Biochemist: The target is a DUF1697 domain-containing protein from Roseivirga.

Target sequence: MKIWIVLLRGINVGGYHIVPMKELRQLLENNGFEKVATYIQSGNIVCSYPTNPSHKISTLIEQKFGFKPSIFALTVENLMSVIENNPYPGDGGKMVHFFFFHSSPSSVDYNTLDDVKAKNEHYQLIDNVLYLHAPDGIGRSKMVDKIPKAFAKAEMTARNLNTINKLAEMVEE

Starting minibinder: MSEKERELERLGRRIEERLDEGGRERFRELTEQALEADPEEREDIIENMYEQMFEVLDEEGLEIVNRYLEVLRR

Predicted complex (target, then binder):
Amino acid sequence: MKIWIVLLRGINVGGYHIVPMKELRQLLENNGFEKVATYIQSGNIVCSYPTNPSHKISTLIEQKFGFKPSIFALTVENLMSVIENNPYPGDGGKMVHFFFFHSSPSSVDYNTLDDVKAKNEHYQLIDNVLYLHAPDGIGRSKMVDKIPKAFAKAEMTARNLNTINKLAEMVEE
Amino acid sequence: MSEKERELERLGRRIEERLDEGGRERFRELTEQALEADPEEREDIIENMYEQMFEVLDEEGLEIVNRYLEVLRR
């Protein structure tokens, strides 16, 4: 058994299917997952499972809820490395965001971002995570709007620093 | 109907066209919560709305969302 952090993409909001967190916890617990905890409706899961749970969770959600979500699975070591690599303020809260990719992006149109980036905004790609600091909030950021285009619409999911810190807490129970 | 309300309705329809029924229901719910909230709480709801839309909309849709959220802030 190994501890996993699992991020679901695009559930419960924005045109994709409703997955109640209580039902999700029960589904996983009934299918070999232990110590299942969830955090907020965006689908953040901490659980124990012997192997990478991505395919199993995707299949279970498809069987129960009728759609196959994109899933980003991290080991505890991966999560701690992501936190340690964060170049932006550790108390930045909702102003610091982590964009997770399945693999390190190979071709990025940085000009698309830099053309509209505000002077107080910063980003850095390290491995498969884009770190972004938007001190005025991502809802006001023209740069954040361009991220899908700049990364050639590569599949990604975003979490803010408060969520990442909460997941680190949940791993330790 | 106020100019703010007319603009929210116009931009909201454009956003809703890009969502499925579940997404439209949630979008309307969050909009109503934002309209009833005080300014500090409204800003939190707005940031949450953008985060959720980022997961499902393309660049063009996100630009419409930004304009919508600007109107919500007024």

Structural biologist: All the structures and outcomes here are model predictions, untested by experiment.

Biochemist: The first variant changes the binder's N66→Q, in helix 4. What does the asparagine touch?

Structural biologist: That is unclear, since the starting design cannot be placed reliably. The variant ranks far higher and becomes the template, our best design so far. Q66 hydrogen-bonds to target D145 and the backbone of I138, G139 and S141, and packs against G139 and D145. The extra methylene probably brings its amide within reach.

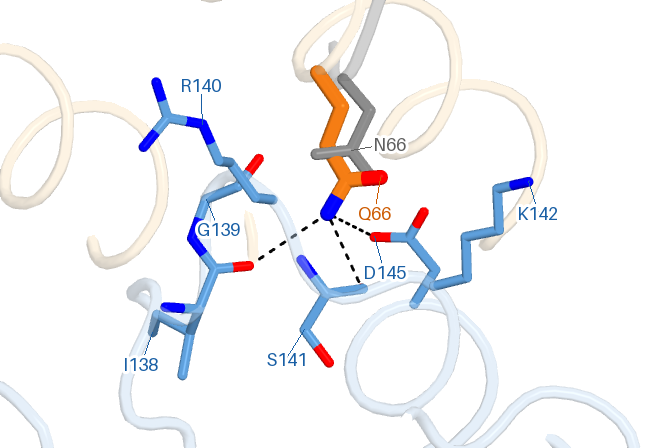
N66→Q near target I138 to K142 and D145, with the old side chain gray, the new one orange and target residues blue. Only one of the repeated predictions is pictured each time, with dashes for its possible hydrogen bonds; a bond that most other predictions lack is treated as absent in the text.

Biochemist: What about E55→F, in helix 3?

Structural biologist: The glutamate hydrogen-bonds to target T157 and the backbone of G10 and A158. Replacing it is computed to be strongly unfavorable. The ring rests against R9 and T157 but cannot make those bonds, a likely cause. Binder Y50 and E51 also lose hydrogen bonds.

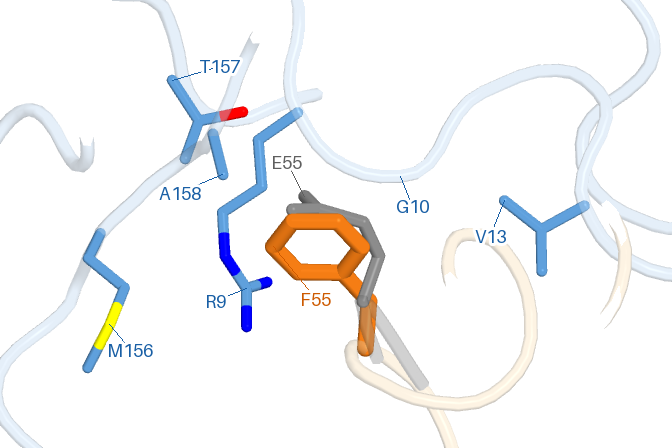
E55→F near target R9, G10, T157 and A158.

Biochemist: And I46→L in helix 3, with D58→G in the following loop?

Structural biologist: Neither original residue has a lasting target contact. The pair ranks higher, and both join the template. The new residues make no steady contact either, so contacts explain nothing here, and neither change can be credited alone.

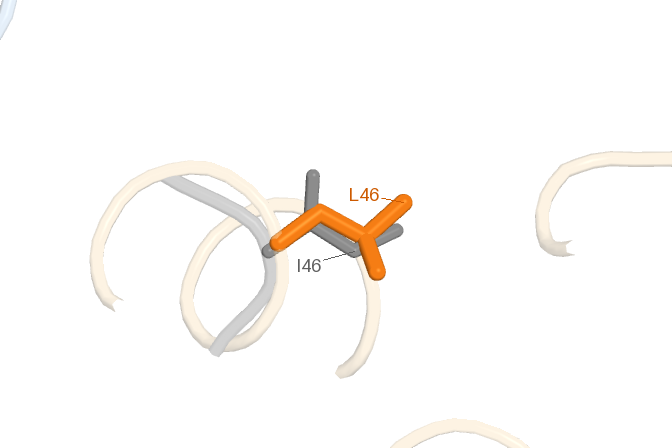
I46→L, with no target residue close enough to draw.

Biochemist: How does L62→M fare, in helix 4?

Structural biologist: The leucine lies against target D145. Methionine is expected to reduce affinity sharply, and the binder no longer has a reliable placement. Leucine's branched shape may matter for the fit.

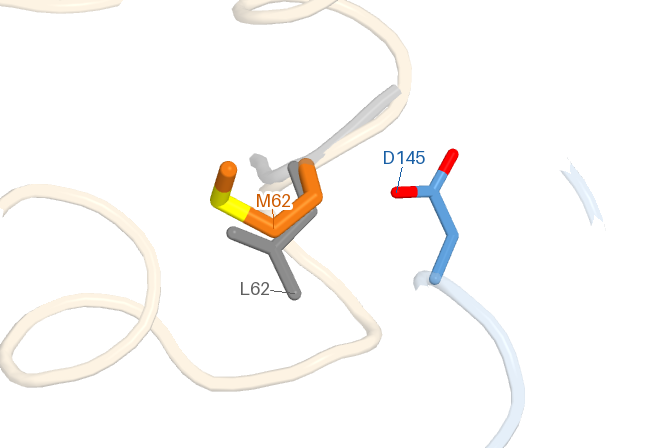
L62→M near target D145, laid onto the earlier design's pose.

Biochemist: Take Y50→L, in helix 3.

Structural biologist: The tyrosine packs against target I138, G139 and V144 and hydrogen-bonds to D145, including its backbone. This variant ranks far lower, with no dependable binding mode. Leucine is still hydrophobic, but presumably cannot replace the ring's reach or the hydroxyl's bonds.

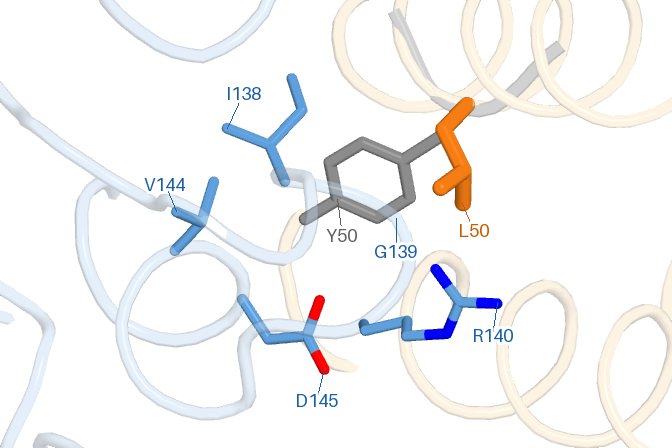
Y50→L near target I138, G139, V144 and D145, laid onto the earlier design's pose.

Biochemist: What does L62→Q do?

Structural biologist: It puts an amide where leucine meets target D145. The change is computed to be very unfavorable, leaving the placement uncertain. Since nonpolar methionine also fares badly, shape seems a better explanation than polarity alone.

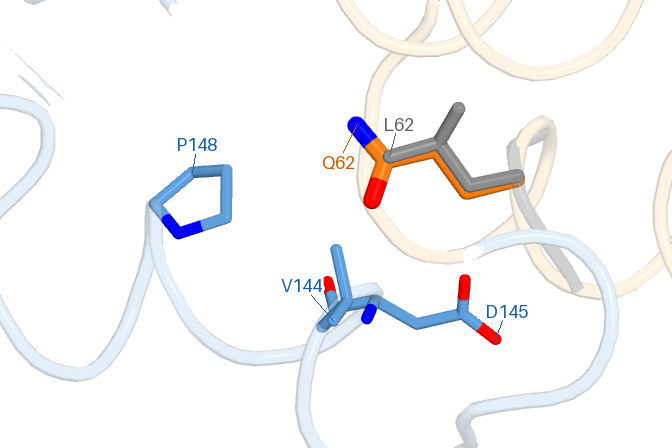
L62→Q near target V144, D145 and P148, laid onto the earlier design's pose.

Biochemist: Suppose we combine D44→E in helix 3 with R73→D in helix 4.

Structural biologist: D44 forms a salt bridge with target K94, while R73 lies against target R140 despite their like charges. The combination ranks lower. D73 gains a salt bridge to R140, but E44 only grazes K94, and binder E51 and E63 lose contacts with target N160 and D145, respectively. Those losses may outweigh the gain, though either change could be responsible.

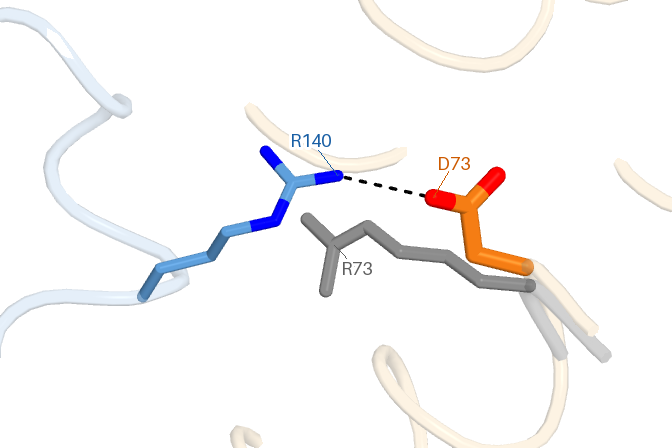
R73→D near target R140.

Biochemist: How about Y50→L together with Q66→R?

Structural biologist: Both original residues hydrogen-bond to target D145 and pack against G139. A large reduction in affinity is expected, and no convincing pose emerges. Y50→L does that by itself, so we learn little about arginine at 66.

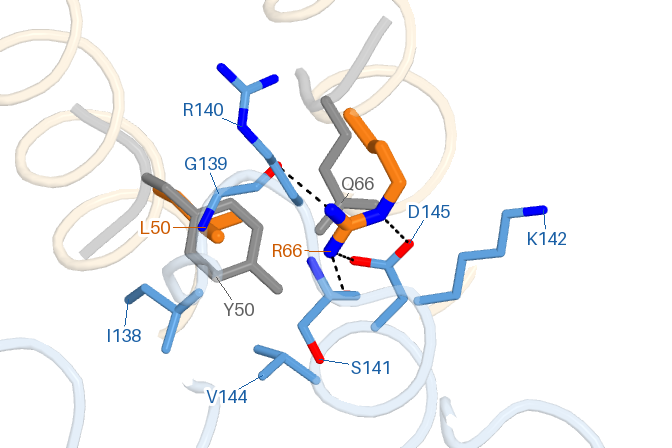
Q66→R and Y50→L near target I138 to K142, V144 and D145.

Biochemist: And E43→Q with E55→Y, both in helix 3?

Structural biologist: E43 makes a salt bridge to target R140, and E55 bonds to G10, T157 and A158. The variant ranks much lower and cannot be positioned with confidence. A ring at 55 may again be the trouble, but the lost charge at 43 could contribute.

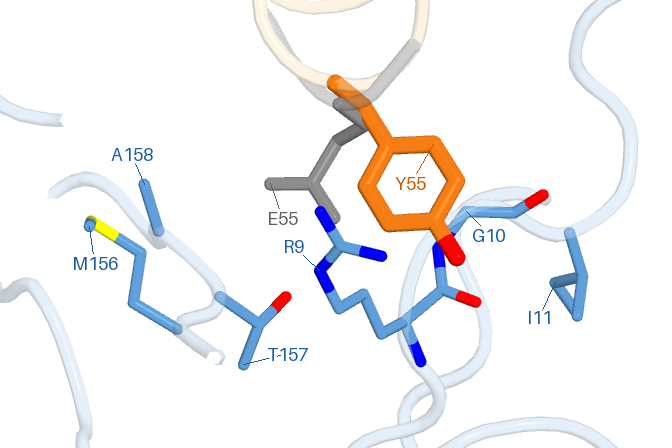
E55→Y near target R9, G10, T157 and A158, laid onto the earlier design's pose.

Biochemist: What happens with F54→K, in the same helix?

Structural biologist: The phenylalanine nestles among target F99, V144, I147, P148 and M156. Lysine is computed to be unfavorable. The binder adopts another pose, where K54 has no consistent partner. A charged group probably suits that hydrophobic patch poorly.

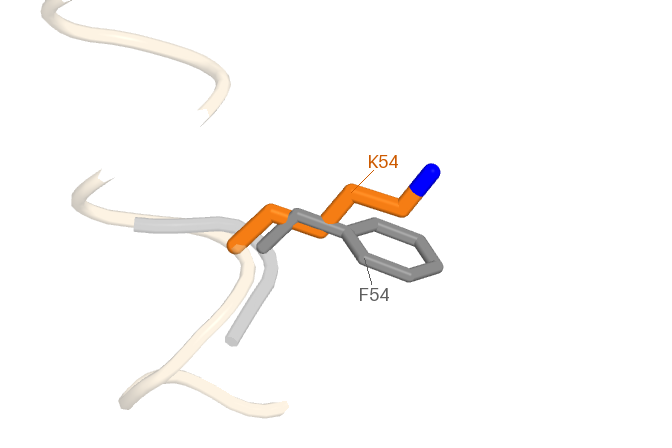
F54→K, with the old binder laid onto the new pose and no target residue close enough to draw.

Biochemist: What about R73→Q alone?

Structural biologist: That replaces the arginine lying against target R140 with a neutral residue. It ranks lower. Glutamine scarcely reaches R140, suggesting that the packing is worth more than relief from repulsion. Arginine side chains can stack despite their charges.

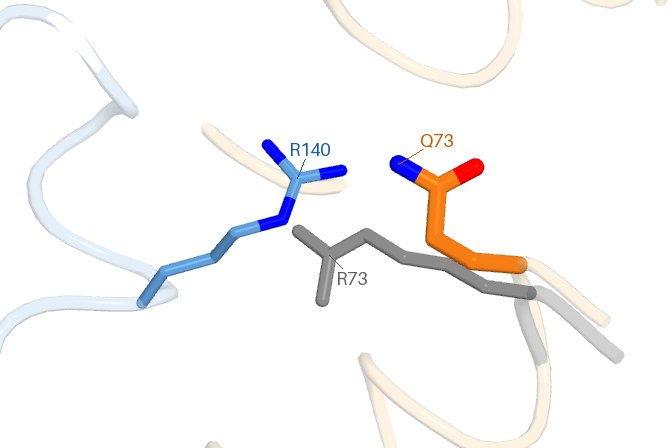
R73→Q near target R140.

Biochemist: And E63→D, in helix 4?

Structural biologist: The glutamate pairs with target K146 and packs against the like-charged D145. Shortening it is expected to reduce affinity. Aspartate pairs with K142 instead and stays near D145 without packing against it, so it may keep the repulsion while giving up useful contact.

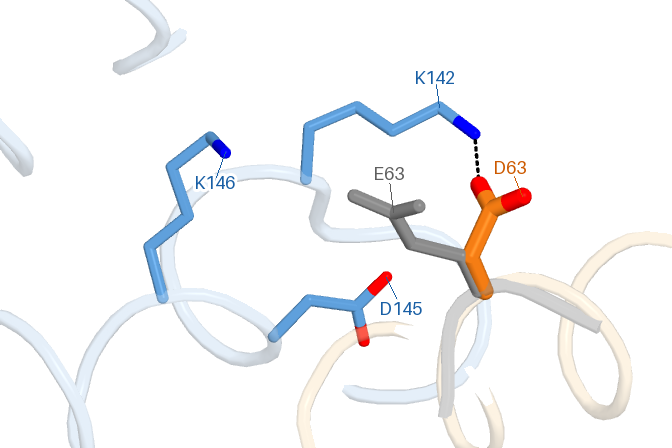
E63→D near target K142, D145 and K146.

Biochemist: Consider D20→E, in a loop, with R73→V.

Structural biologist: D20 rests on target Y16, and R73 on R140. Together the changes rank far lower. E20 keeps its contact, whereas V73 has no steady one, and binder E51 loses its bond to target N160. Losing R73 fits the earlier variants, but D20→E may share the responsibility.

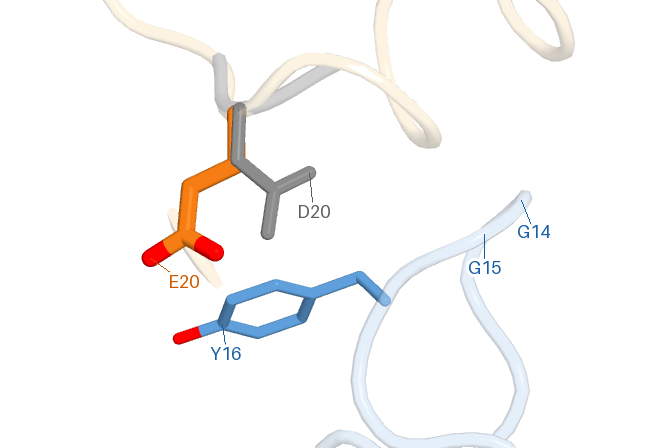
D20→E near target G14, G15 and Y16.

Biochemist: What of E55→G with Q66→H?

Structural biologist: E55 bonds around target T157, and Q66 to D145 and the backbone around G139. The pair is computed to be highly unfavorable. Glycine has no stable contact, and histidine packs against R140 and S141 without glutamine's bonds. Binder L69 gains packing on target G139, but losing both hydrogen-bond networks probably matters more.

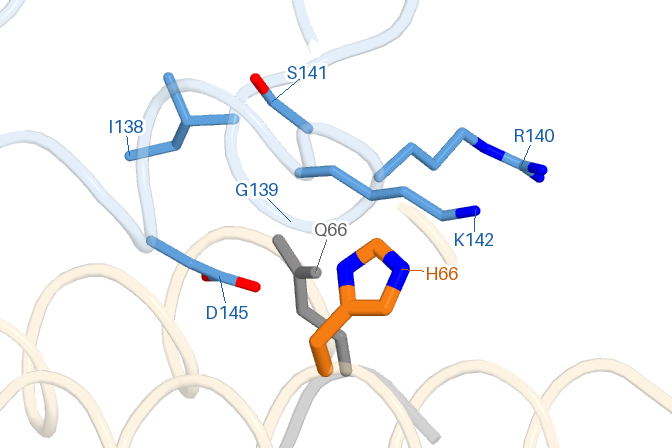
Q66→H near target I138 to K142 and D145.

Biochemist: How do Q52→L and F54→R fare, in helix 3?

Structural biologist: Q52 touches target V13, and F54 occupies the hydrophobic patch. Affinity is expected to fall steeply, and the pose becomes unreliable. As with lysine, a charge at 54 is a plausible cause, though Q52→L is not isolated.

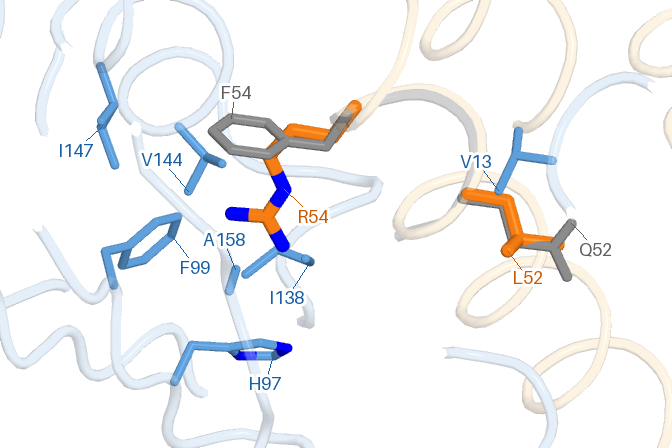
F54→R and Q52→L near target V13, F99, V144 and I147, laid onto the earlier design's pose.

Biochemist: And E32→R in helix 2, with L69→H in helix 4?

Structural biologist: E32 has no regular target partner, and L69 just brushes target G139. This variant ranks higher and becomes the template. Neither new residue makes a lasting contact. Binder E59 gains packing on target D145, while E51 loses its bond to N160, and Q66 its I138 bond and D145 packing. These shifts do not clearly explain the gain or single out either change.

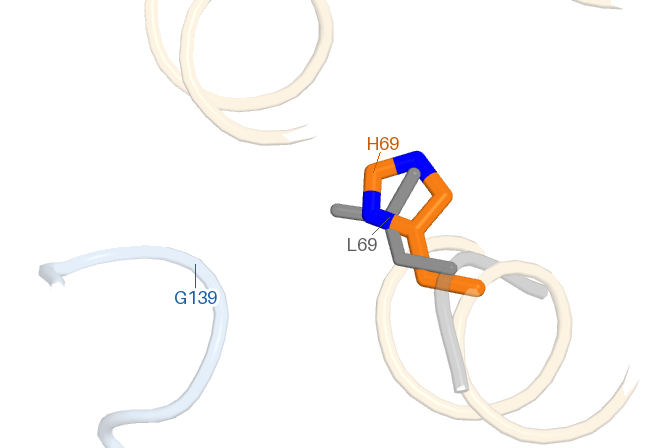
L69→H near target G139.

Biochemist: Which design is best overall?

Structural biologist: That one. It carries E32→R, I46→L, D58→G, Q66 in place of asparagine, and L69→H, and ranks far above the start, with a confidently predicted interface.

Final sequence: MSEKERELERLGRRIEERLDEGGRERFRELTRQALEADPEEREDILENMYEQMFEVLGEEGLEIVQRYHEVLRR

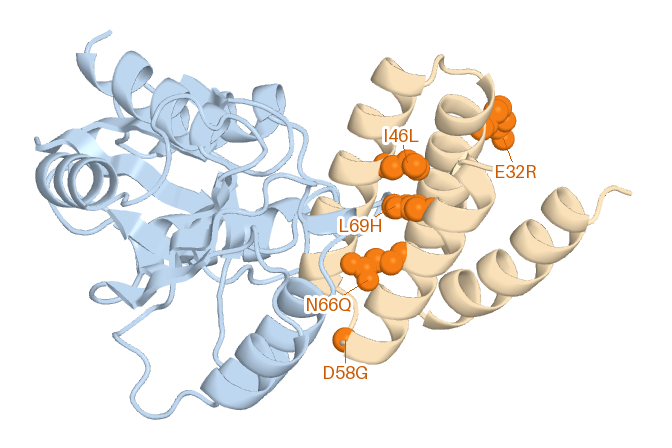
The final complex, with the target pale blue, the binder pale orange and side chains that differ from the start as orange spheres.

Biochemist: So what does this target want from a binder?

Structural biologist: The predictions favor an interface carried by helices 3 and 4. Position 54 suits a hydrophobic ring against the target's F99 and V144 patch, and 50 a tyrosine that both packs and bonds to D145. Glutamine at 66 reaches D145 and the nearby backbone. Glutamate at 55 bonds to G10, T157 and A158, and in the final design also pairs with R9.

Around these, they favor branched leucine at 62, the longer acid at 63 and arginine at 73. Binder E43, D44 and E59 pair with target R140, K94 and K146, respectively, though their individual value is untested.

They argue against positive charge at 54, rings at 55, leucine at 50, methionine or glutamine at 62, and shortening 63, 66 or 73, even where a substitution looks conservative or removes a like-charge pair.